The starting design is a 123-residue nanobody against archaemetzincin from Thermococcus kodakarensis. It sits across a largely acidic patch of helices and an adjoining loop, using all three CDRs. Every structure and binding effect here is computed rather than measured, so any of them could be mistaken.

Target sequence: MRVILIVPIGYIPEWLIKDVAEFVDSYYSRRGVSVKAGDSLSESLFLSAYHPFRRQFLGGAFLPTLSEIGRRAGALATVGITKVDLYEKGMNFVFGVASEKLRSAVVSIHRLRPEFYGRPSNDELLIERTVKEVMHELGHVFGLSHCPNVRCVMHFSNSVDDTDIKLPYYCPNCERKLLRNLEVVL

Starting nanobody: QVQLQESGGGLVQPGGSLRLSCAASGFISPIAALNWVRQAPGEGREWVSSIAWATGYTYYADSVKGRFTIARDNVKNTLYLLMDSLKSDDTAVYYCARSRFFAGGRISRIKSWGQGTQVTVSS

Modelled complex:
Amino acid sequence: MRVILIVPIGYIPEWLIKDVAEFVDSYYSRRGVSVKAGDSLSESLFLSAYHPFRRQFLGGAFLPTLSEIGRRAGALATVGITKVDLYEKGMNFVFGVASEKLRSAVVSIHRLRPEFYGRPSNDELLIERTVKEVMHELGHVFGLSHCPNVRCVMHFSNSVDDTDIKLPYYCPNCERKLLRNLEVVL
Amino acid sequence: QVQLQESGGGLVQPGGSLRLSCAASGFISPIAALNWVRQAPGEGREWVSSIAWATGYTYYADSVKGRFTIARDNVKNTLYLLMDSLKSDDTAVYYCARSRFFAGGRISRIKSWGQGTQVTVSS
Repeated sequence: MRVILIVPIGYIPEWLIKDVAEFVDSYYSRRGVSVKAGDSLSESLFLSAYHPFRRQFLGGAFLPTLSEIGRRAGALATVGITKVDLYEKGMNFVFGVASEKLRSAVVSIHRLRPEFYGRPSNDELLIERTVKEVMHELGHVFGLSHCPNVRCVMHFSNSVDDTDIKLPYYCPNCERKLLRNLEVVL
Repeated sequence: QVQLQESGGGLVQPGGSLRLSCAASGFISPIAALNWVRQAPGEGREWVSSIAWATGYTYYADSVKGRFTIARDNVKNTLYLLMDSLKSDDTAVYYCARSRFFAGGRISRIKSWGQGTQVTVSS
């Protein structure tokens, strides 16, 4: 059975990694793909991606290292989870970045935490948001584009409010495309 | 906050059928799962069945597959368990329960519980 690795980058609470991996596994294992937590990576591996004026890391710069980790482990895909804030060119921030070619993605919890918005800590909400973002980036890894359905996990989140509106599931159209792509054993 | 209230338990003979209902009051998150969990006398709680609220995907413990059917009514905010081909070892208190999302039938993930309804299968 092929595997998807969820890789903590720096300190990420074990309960968050566990719950996220369990949810994603509950979906993908029914489609012949297991999901497991991988070994933690040091944030220091990504210091060259830091932009000091933005105080953010370039999200795309995480992907080659994650891809190499996955390739060495024989993984179908690798998703990194980081606490650092991410950007991409032309964007003030991103919740995550994915590459279909590299079979890798990175998700930042920085702006998924309620504390970023001045709200009290809420572990359940953080888990829900992180699950949605991981499912979203895995959709991109497996060839899906953004979806106009606001309840589909593939809907683009311009803010965390958009993330809170959508479900952690692909709509029927996106799911059909996903299943077709998985049958080819990307 | 979701409150859960079960009904429909009772005494039934082996091979009989019973339908349990669970009325939910309050908002059920679309990502939530609703669950049936049972507890036989002197035993721990055993997960029976779950449904993902938004999608309607269903999940069953091996001990009940093919005999029990979980269903939901989004309009009435009601969860059901249709139990067929009942056996004496199905005797238990049946709880309606909500979890944040479906996580493989793990009872430790349950966030709220109903009061339970007794099902007794006896000749």

Numbering runs sequentially along each chain, with no antibody scheme. In the binder's CDR1, Pro30 rests against target Leu167, and Ile31 against target Glu128 and Pro168. From CDR2, Ala54, Thr55 and Tyr59 meet target Leu167, Tyr169 and Arg30, respectively. CDR3 lays Phe101 over target Asp19 and Phe23, while its Arg100, Arg106 and Arg109 form salt bridges with the target's acidic pair, Asp19 and Glu22.

## Round 1: R100L

The R100L variant is predicted to bind more tightly than the start, and it becomes the current lead. Binder Arg100 has a salt bridge to target Asp19 and lies against Glu124 and Ile127. Leucine gives up the bridge but keeps the other two contacts, while binder Pro30 shifts from target Leu167 to Glu128. Nonpolar contact may be what matters here, and leucine supplies it without the cost of stripping water from a charge.

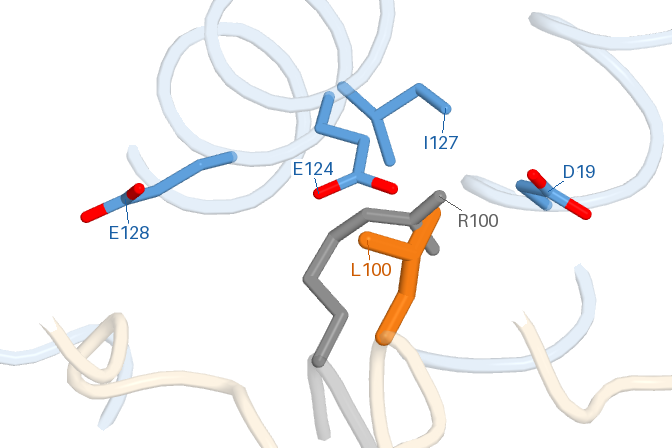
R100L beside target Asp19, Glu124, Ile127 and Glu128, with the old side chain gray, the new one orange and target residues blue. Throughout, dashed lines are the polar contacts of just the one model drawn; the description keeps to bonds found in a majority of the models.

## Round 2: P30M

P30M is expected to bind more tightly than the current lead, and it carries forward. Binder Pro30 touches only target Glu128, whereas methionine also reaches Leu167 and makes a backbone hydrogen bond to Glu128. Proline has no backbone NH to donate, so simply removing it may explain much of the gain. Elsewhere, binder Phe27 settles against target Glu124 and Leu125, and binder Arg106 loses its bridge to target Glu22.

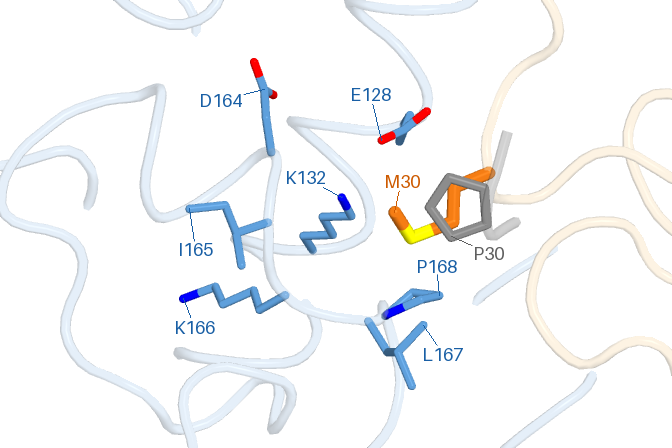
P30M with nearby target residues, including Glu128, Lys132 and Leu167.

## Round 3: F101A+G104Y

F101A+G104Y shows essentially unchanged predicted binding, so the lead stays as it is. Binder Phe101 covers target Glu22, Phe23 and Ser26, and alanine loses all of that. Binder position 104 makes no lasting contact as either glycine or tyrosine. New contacts elsewhere, such as binder Ile31 with target Ile127, may compensate, or the ring may matter less than its footprint suggests.

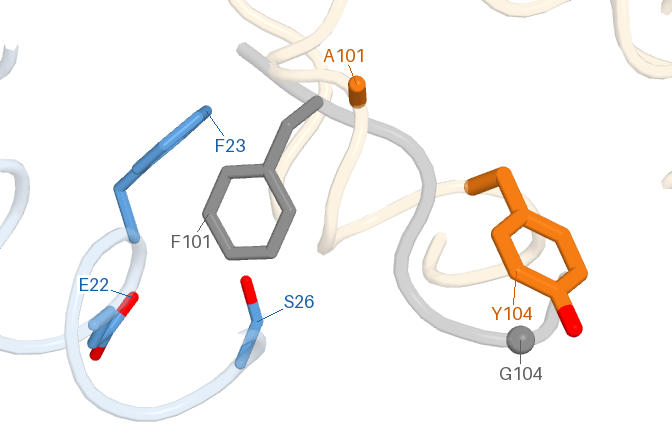
F101A+G104Y, shown with target Glu22, Phe23 and Ser26.

## Round 4: A52K+Y57E

With A52K+Y57E, predicted affinity rises slightly, and both mutations join the lead. Binder Lys52 just grazes target Tyr169, which alanine does not reach, and neither tyrosine nor glutamate at binder position 57 engages the target consistently. These contacts do not explain the gain, and neither mutation can be credited alone.

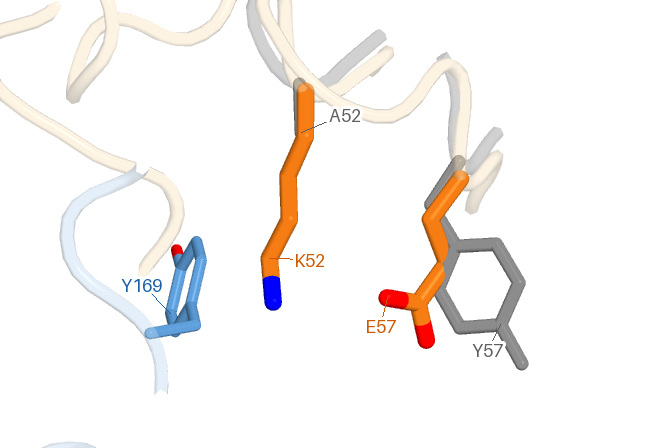
A52K+Y57E, shown with target Tyr169.

## Round 5: M30P+K52A

M30P+K52A is predicted to bind more loosely than the current lead and is dropped. Binder Pro30 still touches target Glu128 and Leu167, but the backbone hydrogen bond disappears, as does the light contact between binder position 52 and target Tyr169. New polar contacts from binder Glu57 and Tyr59 to target Arg30 do not rescue it. The result fits a penalty for proline, although the two reversions are not separated here.

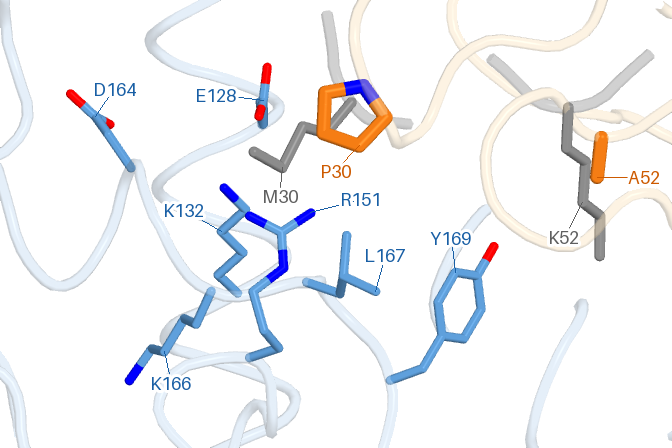
M30P+K52A among target residues including Glu128, Lys132, Leu167 and Tyr169.

## Round 6: I31T

I31T is expected to bind about as well as the current lead, which keeps its isoleucine. Both side chains sit against target Phe23, Glu128 and Pro168, though binder Met30 loses target Leu167 in the variant. Threonine and isoleucine both branch at the beta carbon, so that shared shape may be enough here despite the added hydroxyl.

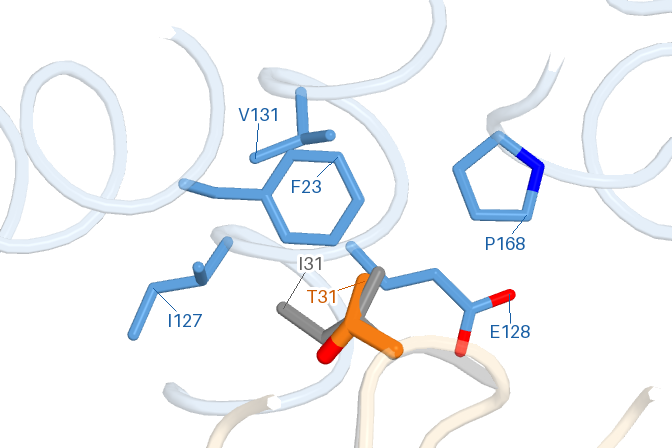
I31T surrounded by target Phe23, Ile127, Glu128, Val131 and Pro168.

## Round 7: F27L+F101N

F27L+F101N shows about the same computed binding, and neither mutation is kept. Binder Phe27 lies along target Asn122, Glu124 and Leu125, and leucine lets go of them. Binder Asn101 stays against target Phe23 and replaces the ring's contact with Glu22 by a hydrogen bond to that residue's backbone. Both mutations could be neutral, or their effects could cancel.

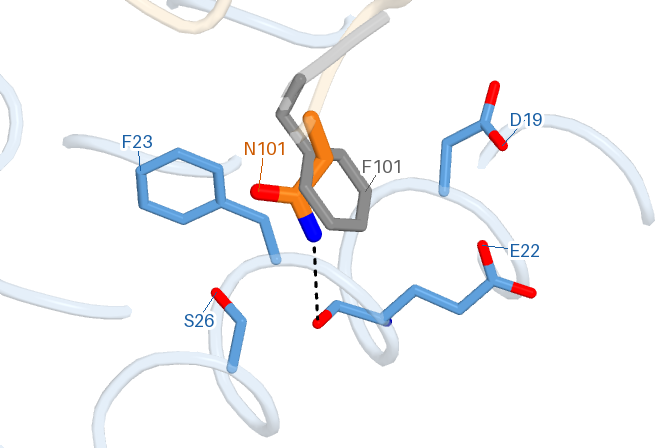
F101N next to target Asp19, Glu22, Phe23 and Ser26.

## Round 8: F101L

As a result of F101L, predicted affinity dips slightly, so the lead retains Phe101. Leucine touches the same target residues as the ring, Glu22 and Phe23, while binder Phe27 loses target Glu124. Leucine may fit this surface a little less well. An aromatic ring does not look essential, though, since the paired variants carrying alanine or asparagine here come out level.

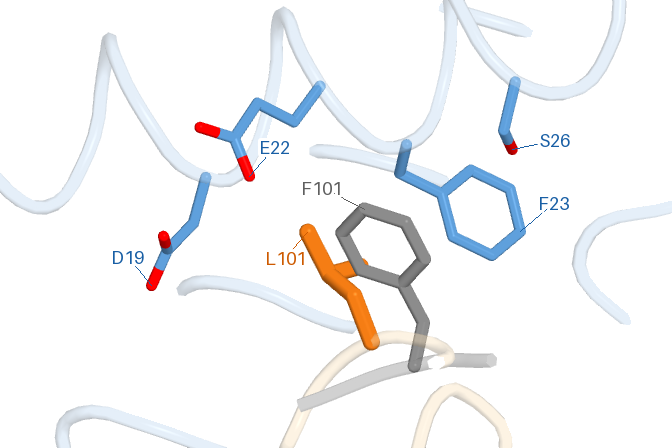
F101L facing target Asp19, Glu22, Phe23 and Ser26.

## Round 9: L100R+F101V

L100R+F101V is expected to be a looser binder than the current lead and is set aside. Binder Arg100 regains its salt bridge to target Asp19 and lies against Glu124 and Ile127. Binder Val101 keeps target Phe23 but trades Glu22 for Asp19. Either mutation could contribute to the loss, but it agrees with round 1, where leucine beats arginine despite the salt bridge.

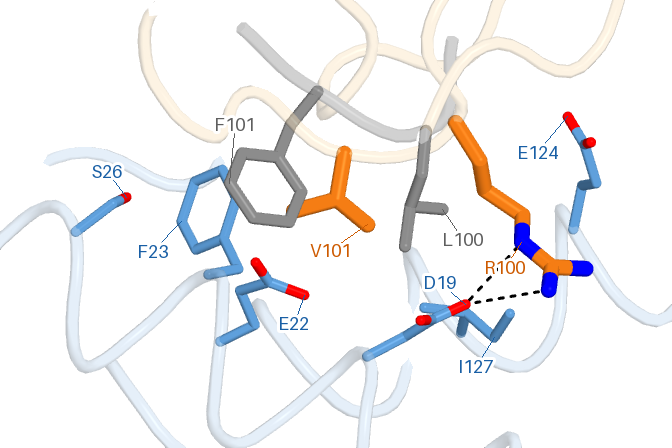
L100R+F101V with target residues including Asp19, Phe23, Glu124 and Ile127.

## Round 10: T55I

T55I is predicted to bind slightly more tightly than the current lead, and it is kept. By this stage binder Thr55 has no stable hold on the target, whereas isoleucine reaches Leu167 and Tyr169 in the target's loop. A larger, fully nonpolar side chain plausibly suits those aliphatic and aromatic partners better.

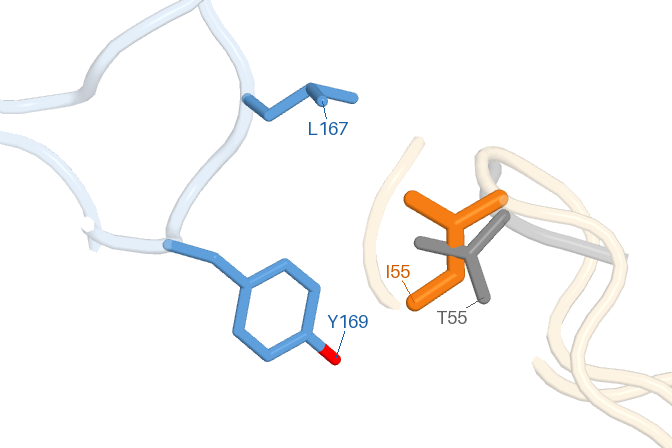
T55I alongside target Leu167 and Tyr169.

## Round 11: F27V

F27V shows slightly better predicted binding and becomes the lead. The binder loses the ring's contacts with target Asn122, Glu124 and Leu125, and valine makes no lasting ones of its own. The only addition is binder Met30 touching target Lys132. The contacts do not readily explain the result, though a smaller residue might let CDR1 settle differently.

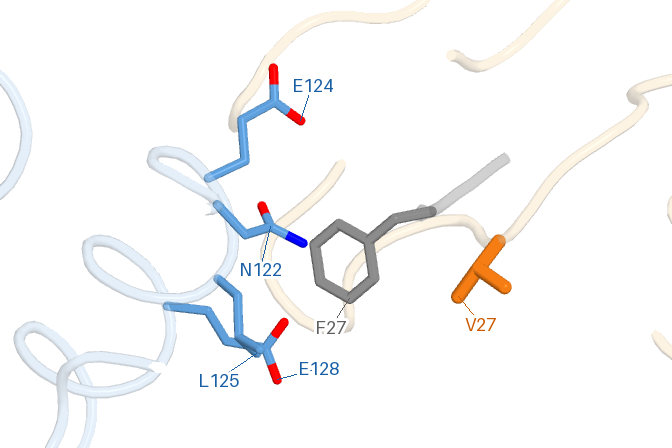
F27V, shown with target Asn122, Glu124, Leu125 and Glu128.

## Round 12: I55V

With I55V, modelled affinity holds, and the lead stays with Ile55. Valine touches target Leu167 and Tyr169 just as isoleucine does, and binder Glu57 picks up a salt bridge to target Arg30. A branched nonpolar residue seems sufficient, with little riding on isoleucine's extra carbon.

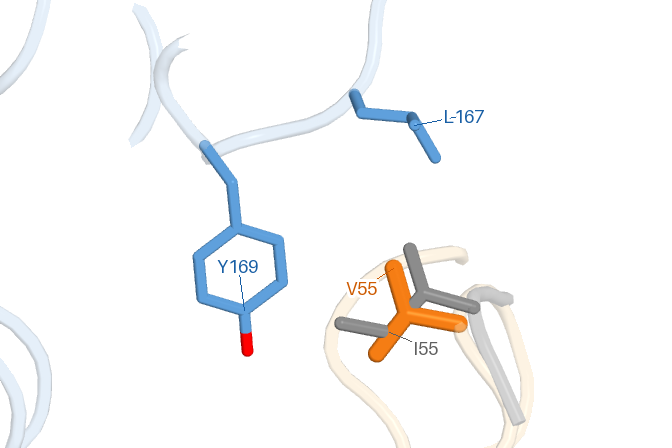
I55V next to target Leu167 and Tyr169.

## Round 13: K52I

K52I is predicted to bind a little more loosely than the current lead, so Lys52 stays. Either side chain only brushes target Tyr169, so the added hydrophobicity buys no new contact there. Binder Arg109 also loses its salt bridge to target Asp19. That loss, or having less positive charge near an acidic surface, could be responsible, but the local contacts do not settle it.

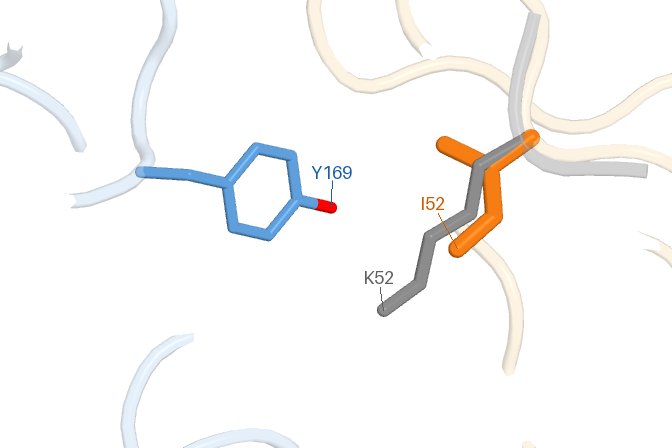
K52I near target Tyr169.

## Round 14: M30S

M30S is expected to bind more tightly than the current lead, and it is adopted. Binder Met30 spreads across target Glu128, Lys132, Ile165 and Leu167. Serine gives up that packing, keeps the backbone hydrogen bond to Glu128, and adds hydrogen bonds to both Glu128 and Lys132. A hydroxyl can donate and accept at once, which probably suits this charged pair better than a long nonpolar chain does. The gain comes even though binder Ile55 loses target Leu167.

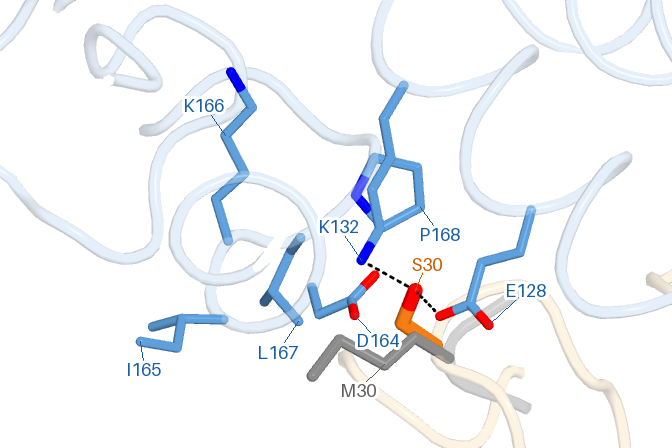
M30S with target residues including Glu128, Lys132, Ile165 and Leu167.

## The best design and what the target wants

The best design overall is the round 14 variant, F27V+P30S+A52K+T55I+Y57E+R100L relative to the start. It is predicted to bind far better than the starting nanobody, and its interface is modelled with confidence.

Final sequence: QVQLQESGGGLVQPGGSLRLSCAASGVISSIAALNWVRQAPGEGREWVSSIKWAIGETYYADSVKGRFTIARDNVKNTLYLLMDSLKSDDTAVYYCARSLFFAGGRISRIKSWGQGTQVTVSS

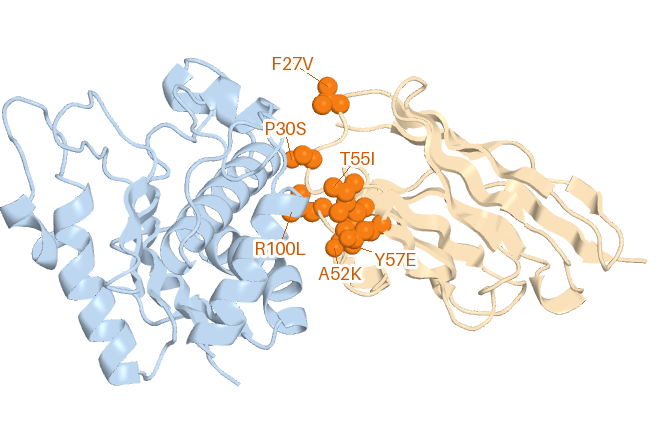
The whole final complex, with the target pale blue, the binder pale orange and side chains that differ from the start as orange spheres.

The clearest preferences are at binder positions 30 and 100. At 30, the predictions favor a small polar residue with a free backbone NH, here serine, hydrogen bonding to target Glu128 and Lys132. At 100, they favor leucine lying against target Asp19, Glu124 and Ile127.

Binder Ile31 and Phe101 cover target Phe23, with threonine tolerated at 31 and some latitude at 101. Isoleucine or valine at binder position 55 gives a small predicted advantage by target Tyr169, and the predictions mildly prefer valine to phenylalanine at binder position 27. Charge pairing completes the final model, with binder Arg98 bridging to target Glu124, Arg106 to target Glu22, and Arg109 to target Asp19 and Glu22, although no round tests those arginines.

The predictions argue against proline at binder position 30 and arginine at 100, and more weakly against leucine at 101 and isoleucine at 52. On this surface, neither an extra salt bridge nor a larger footprint reliably improves predicted binding.